Q: What is the target, and where does the binder sit?

A: It is cytochrome c6 from Methylotuvimicrobium, or possibly one domain of it. An 87-residue helical minibinder lies across a patch of helix and neighboring loops. Structures and outcomes here all come from a prediction model, with nothing measured in a lab.

Q: The target's sequence is: MSKSLKIALFSALSLTAVGVAQANDVFNKNCVACHAGGKNVMNPDKTLSSESLEKNGVNSLDAIKKLVSEGKSPMPGFASTLSKEEIESVSAYVLEQAKKGW

The starting binder, our first parent, is: SRNAADLAKLLELLGQLKEIEPGDPQLGAIIGFLKEKEAEAKSEAELRDVVDRAVELIKQYLEANADNEKFAGVKKEFAKVAAEVAQ

The predicted pose of the binder on its target:
């Protein structure tokens, strides 16, 4: 009884602790220099907040993937250095973090 | 001016980083941005803003690349320049 329940709860807690794996290595290596905390050092008025993403028309997964792939000066494009999977992963991360308020 | 001299030092450090990692698109973008903003600056206050942004961009780039041992010399020199700029 208690051992089986503890194993099940520990497994569920391990899955929720793996939710910390939503920290994104692609973002940390490639984006955080300019976008730490969802900010924008190069253009402080165009942050990664939900409000800013909506205001600037980049509040969808496809819009962010296109922006990360192609860039928009001064932001570089990453299509040549990141895989499609990495671009999708970091784009989804940005949307999720914006939803949480960074 | 003092702000122009500070920015020149910071751009030199970025150039050294780019020589070490020429394939990193972030470094070219940072350098290009700072040079564009330097050319657009119409006052010492605007030029000081460019200096402050350069410090922040280099600091965050070096923190994101803390494990790159090839940056150790630039990181040491940046600490000196950033302290001078903050005065």
């Amino acid at each position: 009884m208690s051992k089986s329940l503890k194993i099940a709860l520990f497994s569920a807690l391990s899955l929720t602790a793996v939710g910390v794996a939503q920290a994104n290595d692609v973002f940390n290596k490639n984006c955080v220099a300019c976008h730490a905390g969802g900010k924008n050092v190069m253009n402080p008025d165009k942050t990664l907040s939900s409000e800013s993403l909506e205001k600037n028309g980049v509040n969808s997964l496809d819009a962010i993937k296109k922006l990360v792939s192609e860039g928009k000066s001064p932001m570089p494009g990453f299509a040549s250095t990141l895989s499609k999977e990495e671009i999708e992963s970091v784009s989804a991360y940005v949307l999720e973090q914006a939803k949480k308020g960074w | 001016s003092r702000n122009a001299a500070d920015l020149a030092k910071l751009l030199e450090l970025l150039g050294q980083l780019k020589e070490i990692e020429p394939g990193d698109p972030q470094l070219g973008a940072i350098i290009g941005f700072l040079k564009e903003k330097e050319a657009e600056a119409k006052s010492e206050a605007e030029l000081r803003d460019v200096v402050d942004r350069a410090v922040e961009l280099i600091k965050q780039y070096l923190e994101a690349n803390a494990d790159n041992e090839k940056f150790a010399g630039v990181k040491k020199e940046f600490a000196k320049v950033a302290a001078e700029v903050a005065q």

Each round modifies the parent, the best design so far. What comes of G23->L, in a binder loop that grazes the target's T81?

A: By the model, it is about as likely to bind. Leucine still only brushes T81, and the binder's Y61 loses contact with the target's A33. The parent stays.

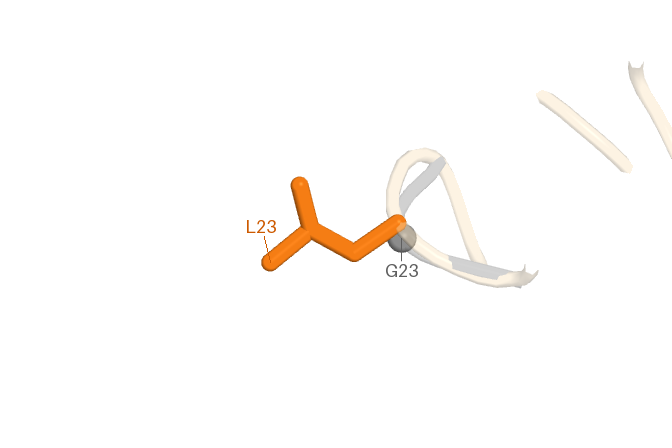
G23->L has no target residue near enough to draw; in close-ups, old side chains are gray, new ones orange and target residues blue. Each close-up shows one of several predicted models, with close polar atoms joined by dashes; a bond that most other predictions lack is treated as absent in the text.

Q: And R53->F? This arginine in the binder's third helix hydrogen-bonds to the backbone of the target's M42.

A: The model makes this far less likely to bind, and finds no reliable placement for it. Phenylalanine's ring cannot donate a hydrogen bond, so an anchor is probably lost.

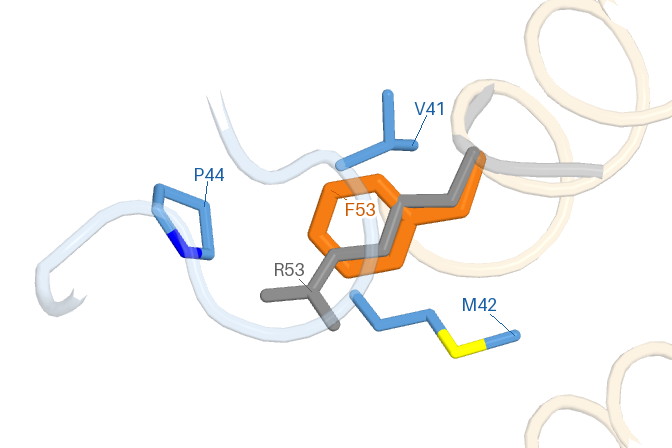
R53->F, laid over the parent's pose, with the target's V41, M42 and P44.

Q: What about Q60->N? The glutamine, on the same helix, rests against the target's A33 and hydrogen-bonds to its backbone.

A: This is far more likely to bind, by the model, and becomes the parent. Asparagine makes the same contacts, so they alone don't explain the gain. Being one carbon shorter, it may hold its amide in place with less flexibility to give up.

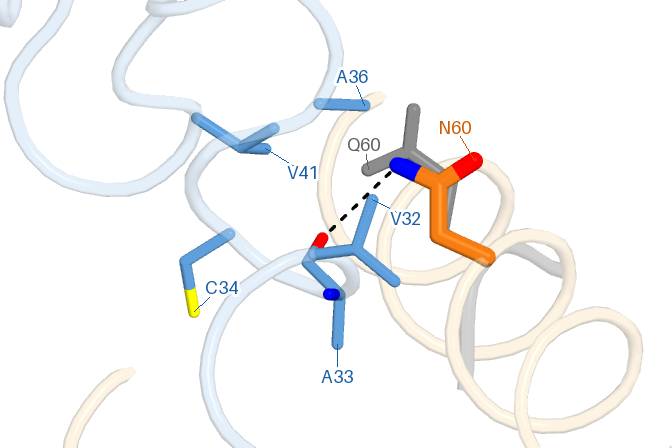
Q60->N beside the target's V32, A33, C34, A36 and V41.

Q: Next is K75->R, in the binder's fourth helix, where lysine makes no lasting target contact.

A: The predicted chance of binding hardly moves. Arginine keeps the charge and also stays off the target. The swap is dropped.

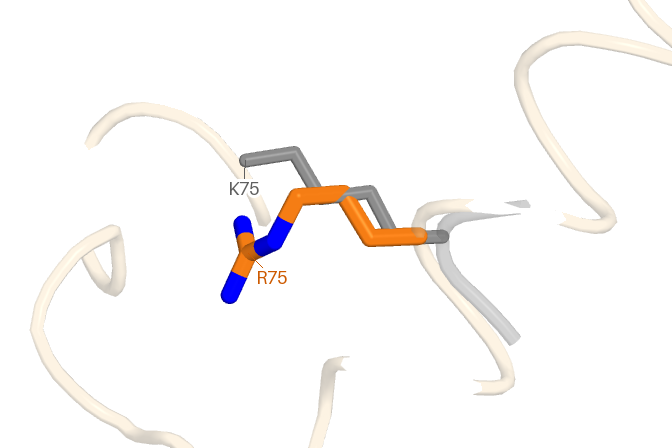
K75->R, with no target residue close enough to show.

Q: How does G32->A fare? This glycine in the binder's second helix has no steady partner on the target.

A: It is no more or less likely to bind, by the model. Alanine generally suits helices better, but adds no contact here, and glycine stays.

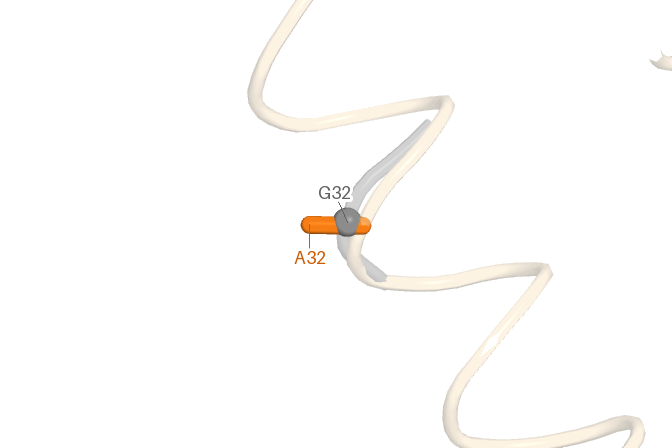
G32->A, with no target residue in drawing range.

Q: Take Q26->D/I30->L, both in that helix. The glutamine bonds to the backbone of the target's K29 and lies against its N30 and F78; the isoleucine meets its M42.

A: The pair is far less likely to bind, the model says. Leucine still meets M42, but aspartate only skims the target's K29, N30, P76 and F78. Shorter and lacking an amide donor, it loses the hydrogen bond. That is a plausible cause, though leucine's different shape could contribute.

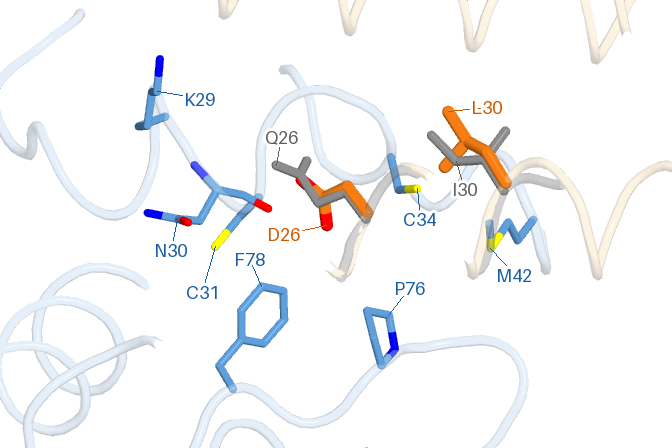
Q26->D/I30->L with target residues including K29, N30, M42 and F78.

Q: What of R53->Y? In the current parent, the arginine bonds to the backbone of the target's V41 and M42.

A: Binding becomes far less likely in the model. Tyrosine rests on V41 without those bonds. The binder's L57 gains the target's M42, while its Y61 leaves the target's A33. A hydroxyl on a rigid ring apparently cannot replace arginine's flexible reach and multiple donors.

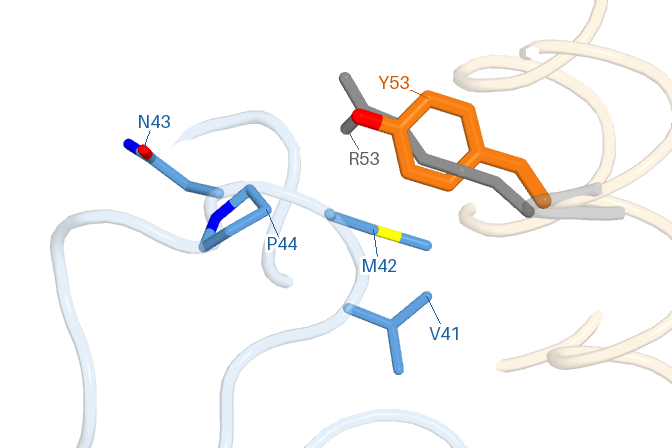
R53->Y near the target's V41, M42, N43 and P44.

Q: And I30->A, where the binder's isoleucine sits against the target's M42?

A: By the model, this is less likely to bind. Alanine scarcely reaches M42, suggesting that the methionine needs a larger nonpolar partner.

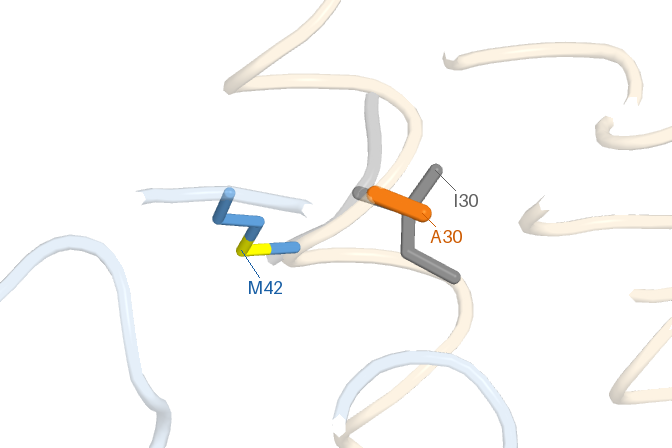
I30->A opposite the target's M42.

Q: Now Q26->E/R53->S. The glutamine bonds to the target's K29 backbone and touches its N30 and F78; the arginine bonds to its V41 and M42 backbone.

A: The variant is far less likely to bind, by the model, which cannot settle on a pose. Glutamate lacks glutamine's donor and serine lacks arginine's reach, so both helices may lose their hold. The swaps' shares cannot be separated.

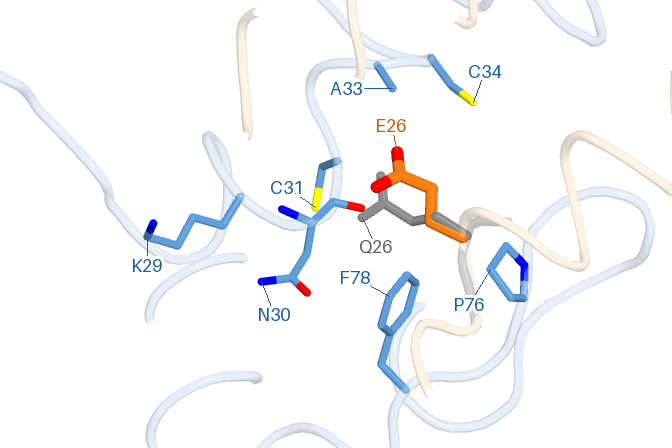
The Q26->E swap with target residues including K29, N30, P76 and F78.

Q: What happens with N60->Y, replacing the asparagine that touches the target's A33 and bonds to its backbone?

A: The model rates it far less likely to bind. Tyrosine lies against the target's A33, A36 and K39 and hydrogen-bonds to K39. However, the A33 backbone bond disappears, as does the bond from the binder's R53 to the target's V41. The bulky ring seems to disturb more than it adds.

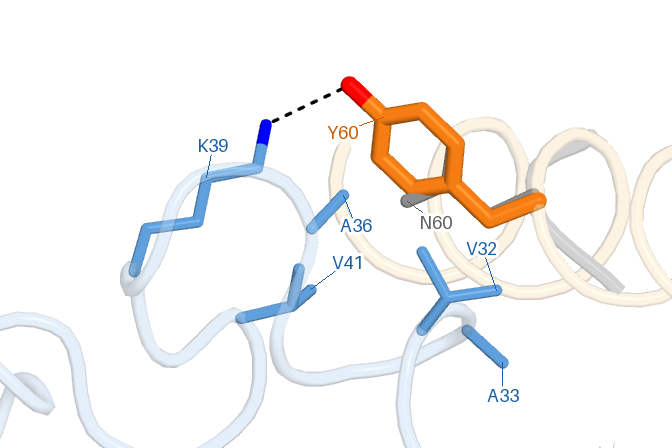
N60->Y among the target's V32, A33, A36, K39 and V41.

Q: How about R53->E/N60->S? The arginine bonds to the target's V41 and M42 backbone, the asparagine to its A33 backbone.

A: Together they leave the design far less likely to bind, by the model. Glutamate makes no stable contact, serine touches A33 without bonding, and the binder's L57 slips off the target's C34. Losing the backbone bonds is the likely cause, though neither swap is tested alone.

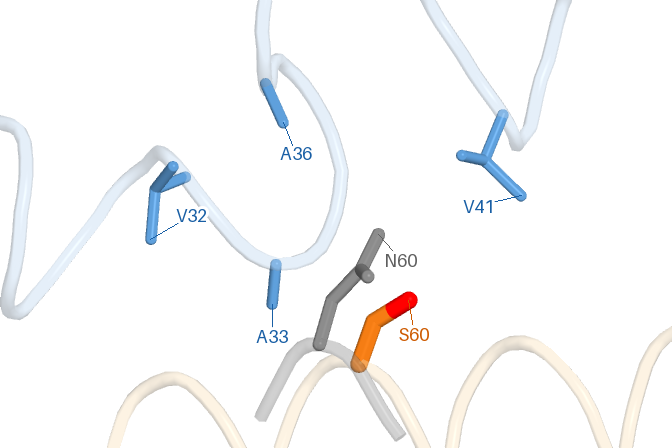
The N60->S swap with the target's V32, A33, A36 and V41.

Q: Consider F33->M, in the binder's second helix, where the ring lies against the target's M42 and P74.

A: Predicted binding is far less likely. Methionine keeps both partners, but the binder's P25 loses the target's P76 and F78. The binder's Q26 also leaves F78, gaining bonds to the target's V32 and A33 backbone. The rigid ring may set the helix's position in a way a flexible chain cannot.

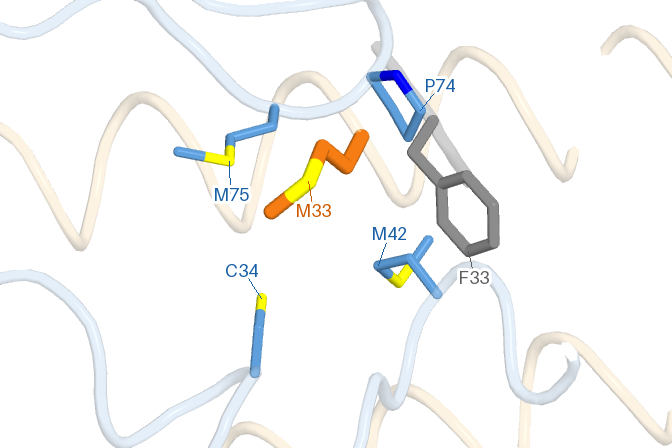
F33->M with the target's C34, M42, P74 and M75.

Q: And L27->F/A29->S, in the same helix? The leucine has no steady target contact, and the alanine touches the target's P76.

A: This is more likely to bind, by the model, and becomes the parent. Phenylalanine stays off the target, and serine still touches P76. Elsewhere, the binder's L57, N60 and A64 gain the target's A33, A36 and N28 respectively, while its Q26 and Y61 lose the target's F78 and A33. The binder may seat itself a little differently, but neither swap can be credited alone.

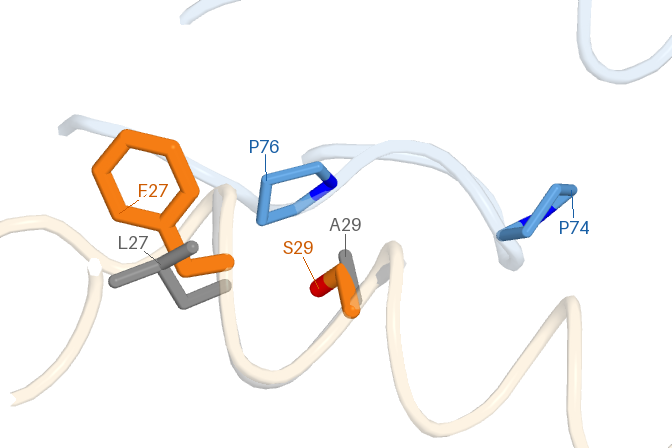
L27->F/A29->S with the target's P74 and P76.

Q: What does I20->L/D52->E do? These sit in the binder's first and third helices, neither in regular contact with the target.

A: The model finds it about equally likely to bind. Both swaps conserve their chemistry and stay clear of the target. Neither is kept.

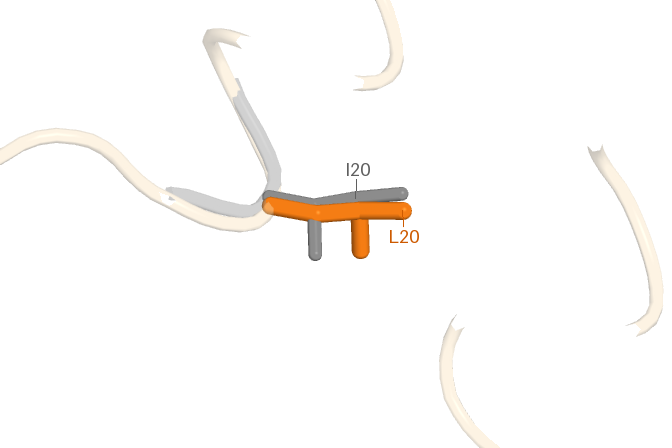
The I20->L swap, with no target residue near enough to draw.

Q: Then A45->K, at a third-helix position without a steady target partner?

A: The likelihood of binding is much the same, by the model. Lysine finds no partner, and the binder's R53 loses a contact with the target's P44 at no evident cost. The parent stands.

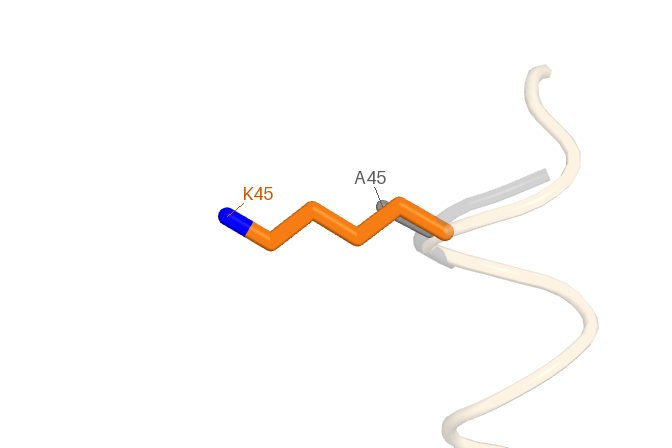
A45->K, with no target residue close enough to appear.

Q: What about R53->W/E56->R? The arginine bonds to the target's V41 and M42 backbone and touches its V41 and P44; the glutamate also leans on V41.

A: By the model, this is far less likely to bind, with no dependable pose. Tryptophan probably cannot reproduce the bonds, and an arginine one turn along does not rescue them. The charge reversal at 56 may do its own harm.

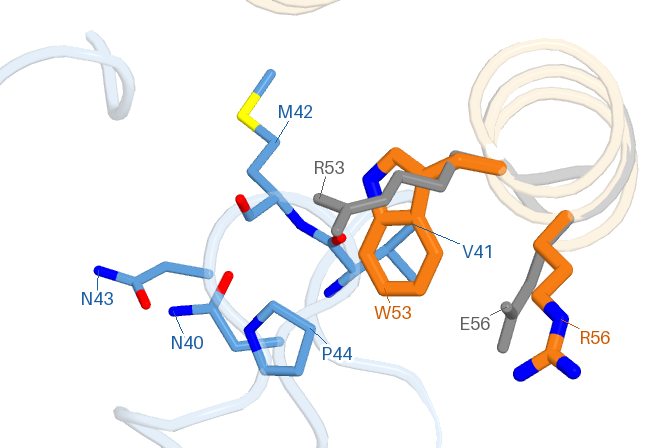
R53->W/E56->R, laid over the parent's pose, with the target's N40 through P44.

Q: How does G32->A do on this parent, where the binder's glycine still makes no lasting contact?

A: It remains about as likely to bind, by the model. Alanine again gains no target partner and is not carried forward.

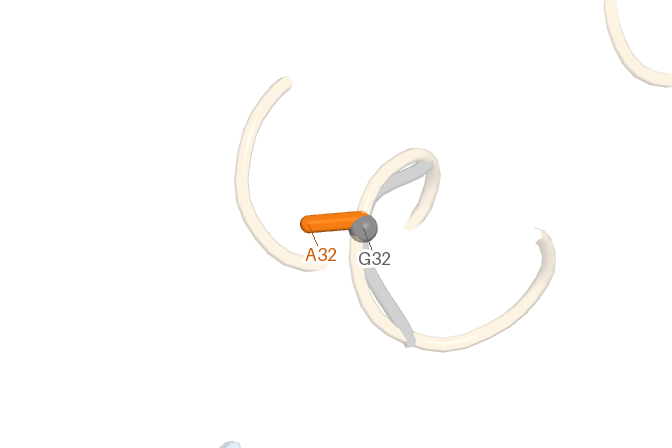
G32->A, without a target residue near enough to show.

Q: And K35->R, at a second-helix lysine with no steady target contact?

A: The model sees little change in the chance of binding. Arginine makes no lasting contact either, though the binder's R53 loses the target's P44. Lysine stays.

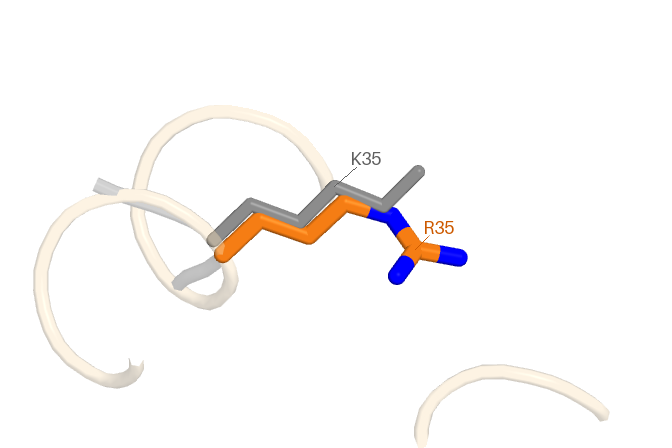
K35->R, with no target residue within drawing distance.

Q: Which design is best overall?

A: The one carrying L27->F/A29->S/Q60->N. By the model, it is far more likely to bind than the start, and its interface is confidently predicted.

Its sequence is: SRNAADLAKLLELLGQLKEIEPGDPQFGSIIGFLKEKEAEAKSEAELRDVVDRAVELIKNYLEANADNEKFAGVKKEFAKVAAEVAQ

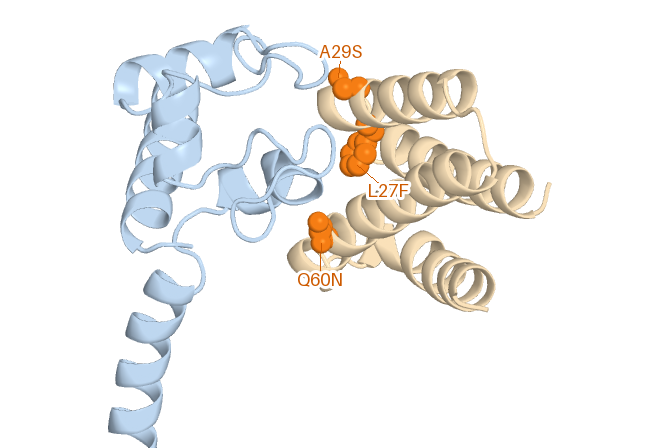
The final complex, target pale blue and binder pale orange, with side chains that differ from the start as orange spheres.

Q: What does this target want from a binder?

A: The predictions favor hydrogen bonds to its exposed backbone, flanked by nonpolar packing. On the binder, that means arginine at 53 for the target's V41 and M42, and asparagine's short amide at 60 for the target's A33. Glutamine at 26 bonds to the target's K29 and seems worth keeping, though it is only replaced in paired swaps.

For packing, they favor a sizable nonpolar residue like isoleucine at binder position 30 and phenylalanine at 33, both against the target's M42. The binder's P25 and S29 cover the target's P76, with F27 favored jointly with S29. Its E56 and L57 meet the target's V41, and its A64 and N65 reach the target's N28.

The predictions argue against aromatic rings at binder positions 53 and 60, alanine at 30, methionine at 33 and, less certainly, acids at 26 or 53. Conservative swaps away from the interface mostly change little, and extra contacts are no advantage when they displace the backbone bonds.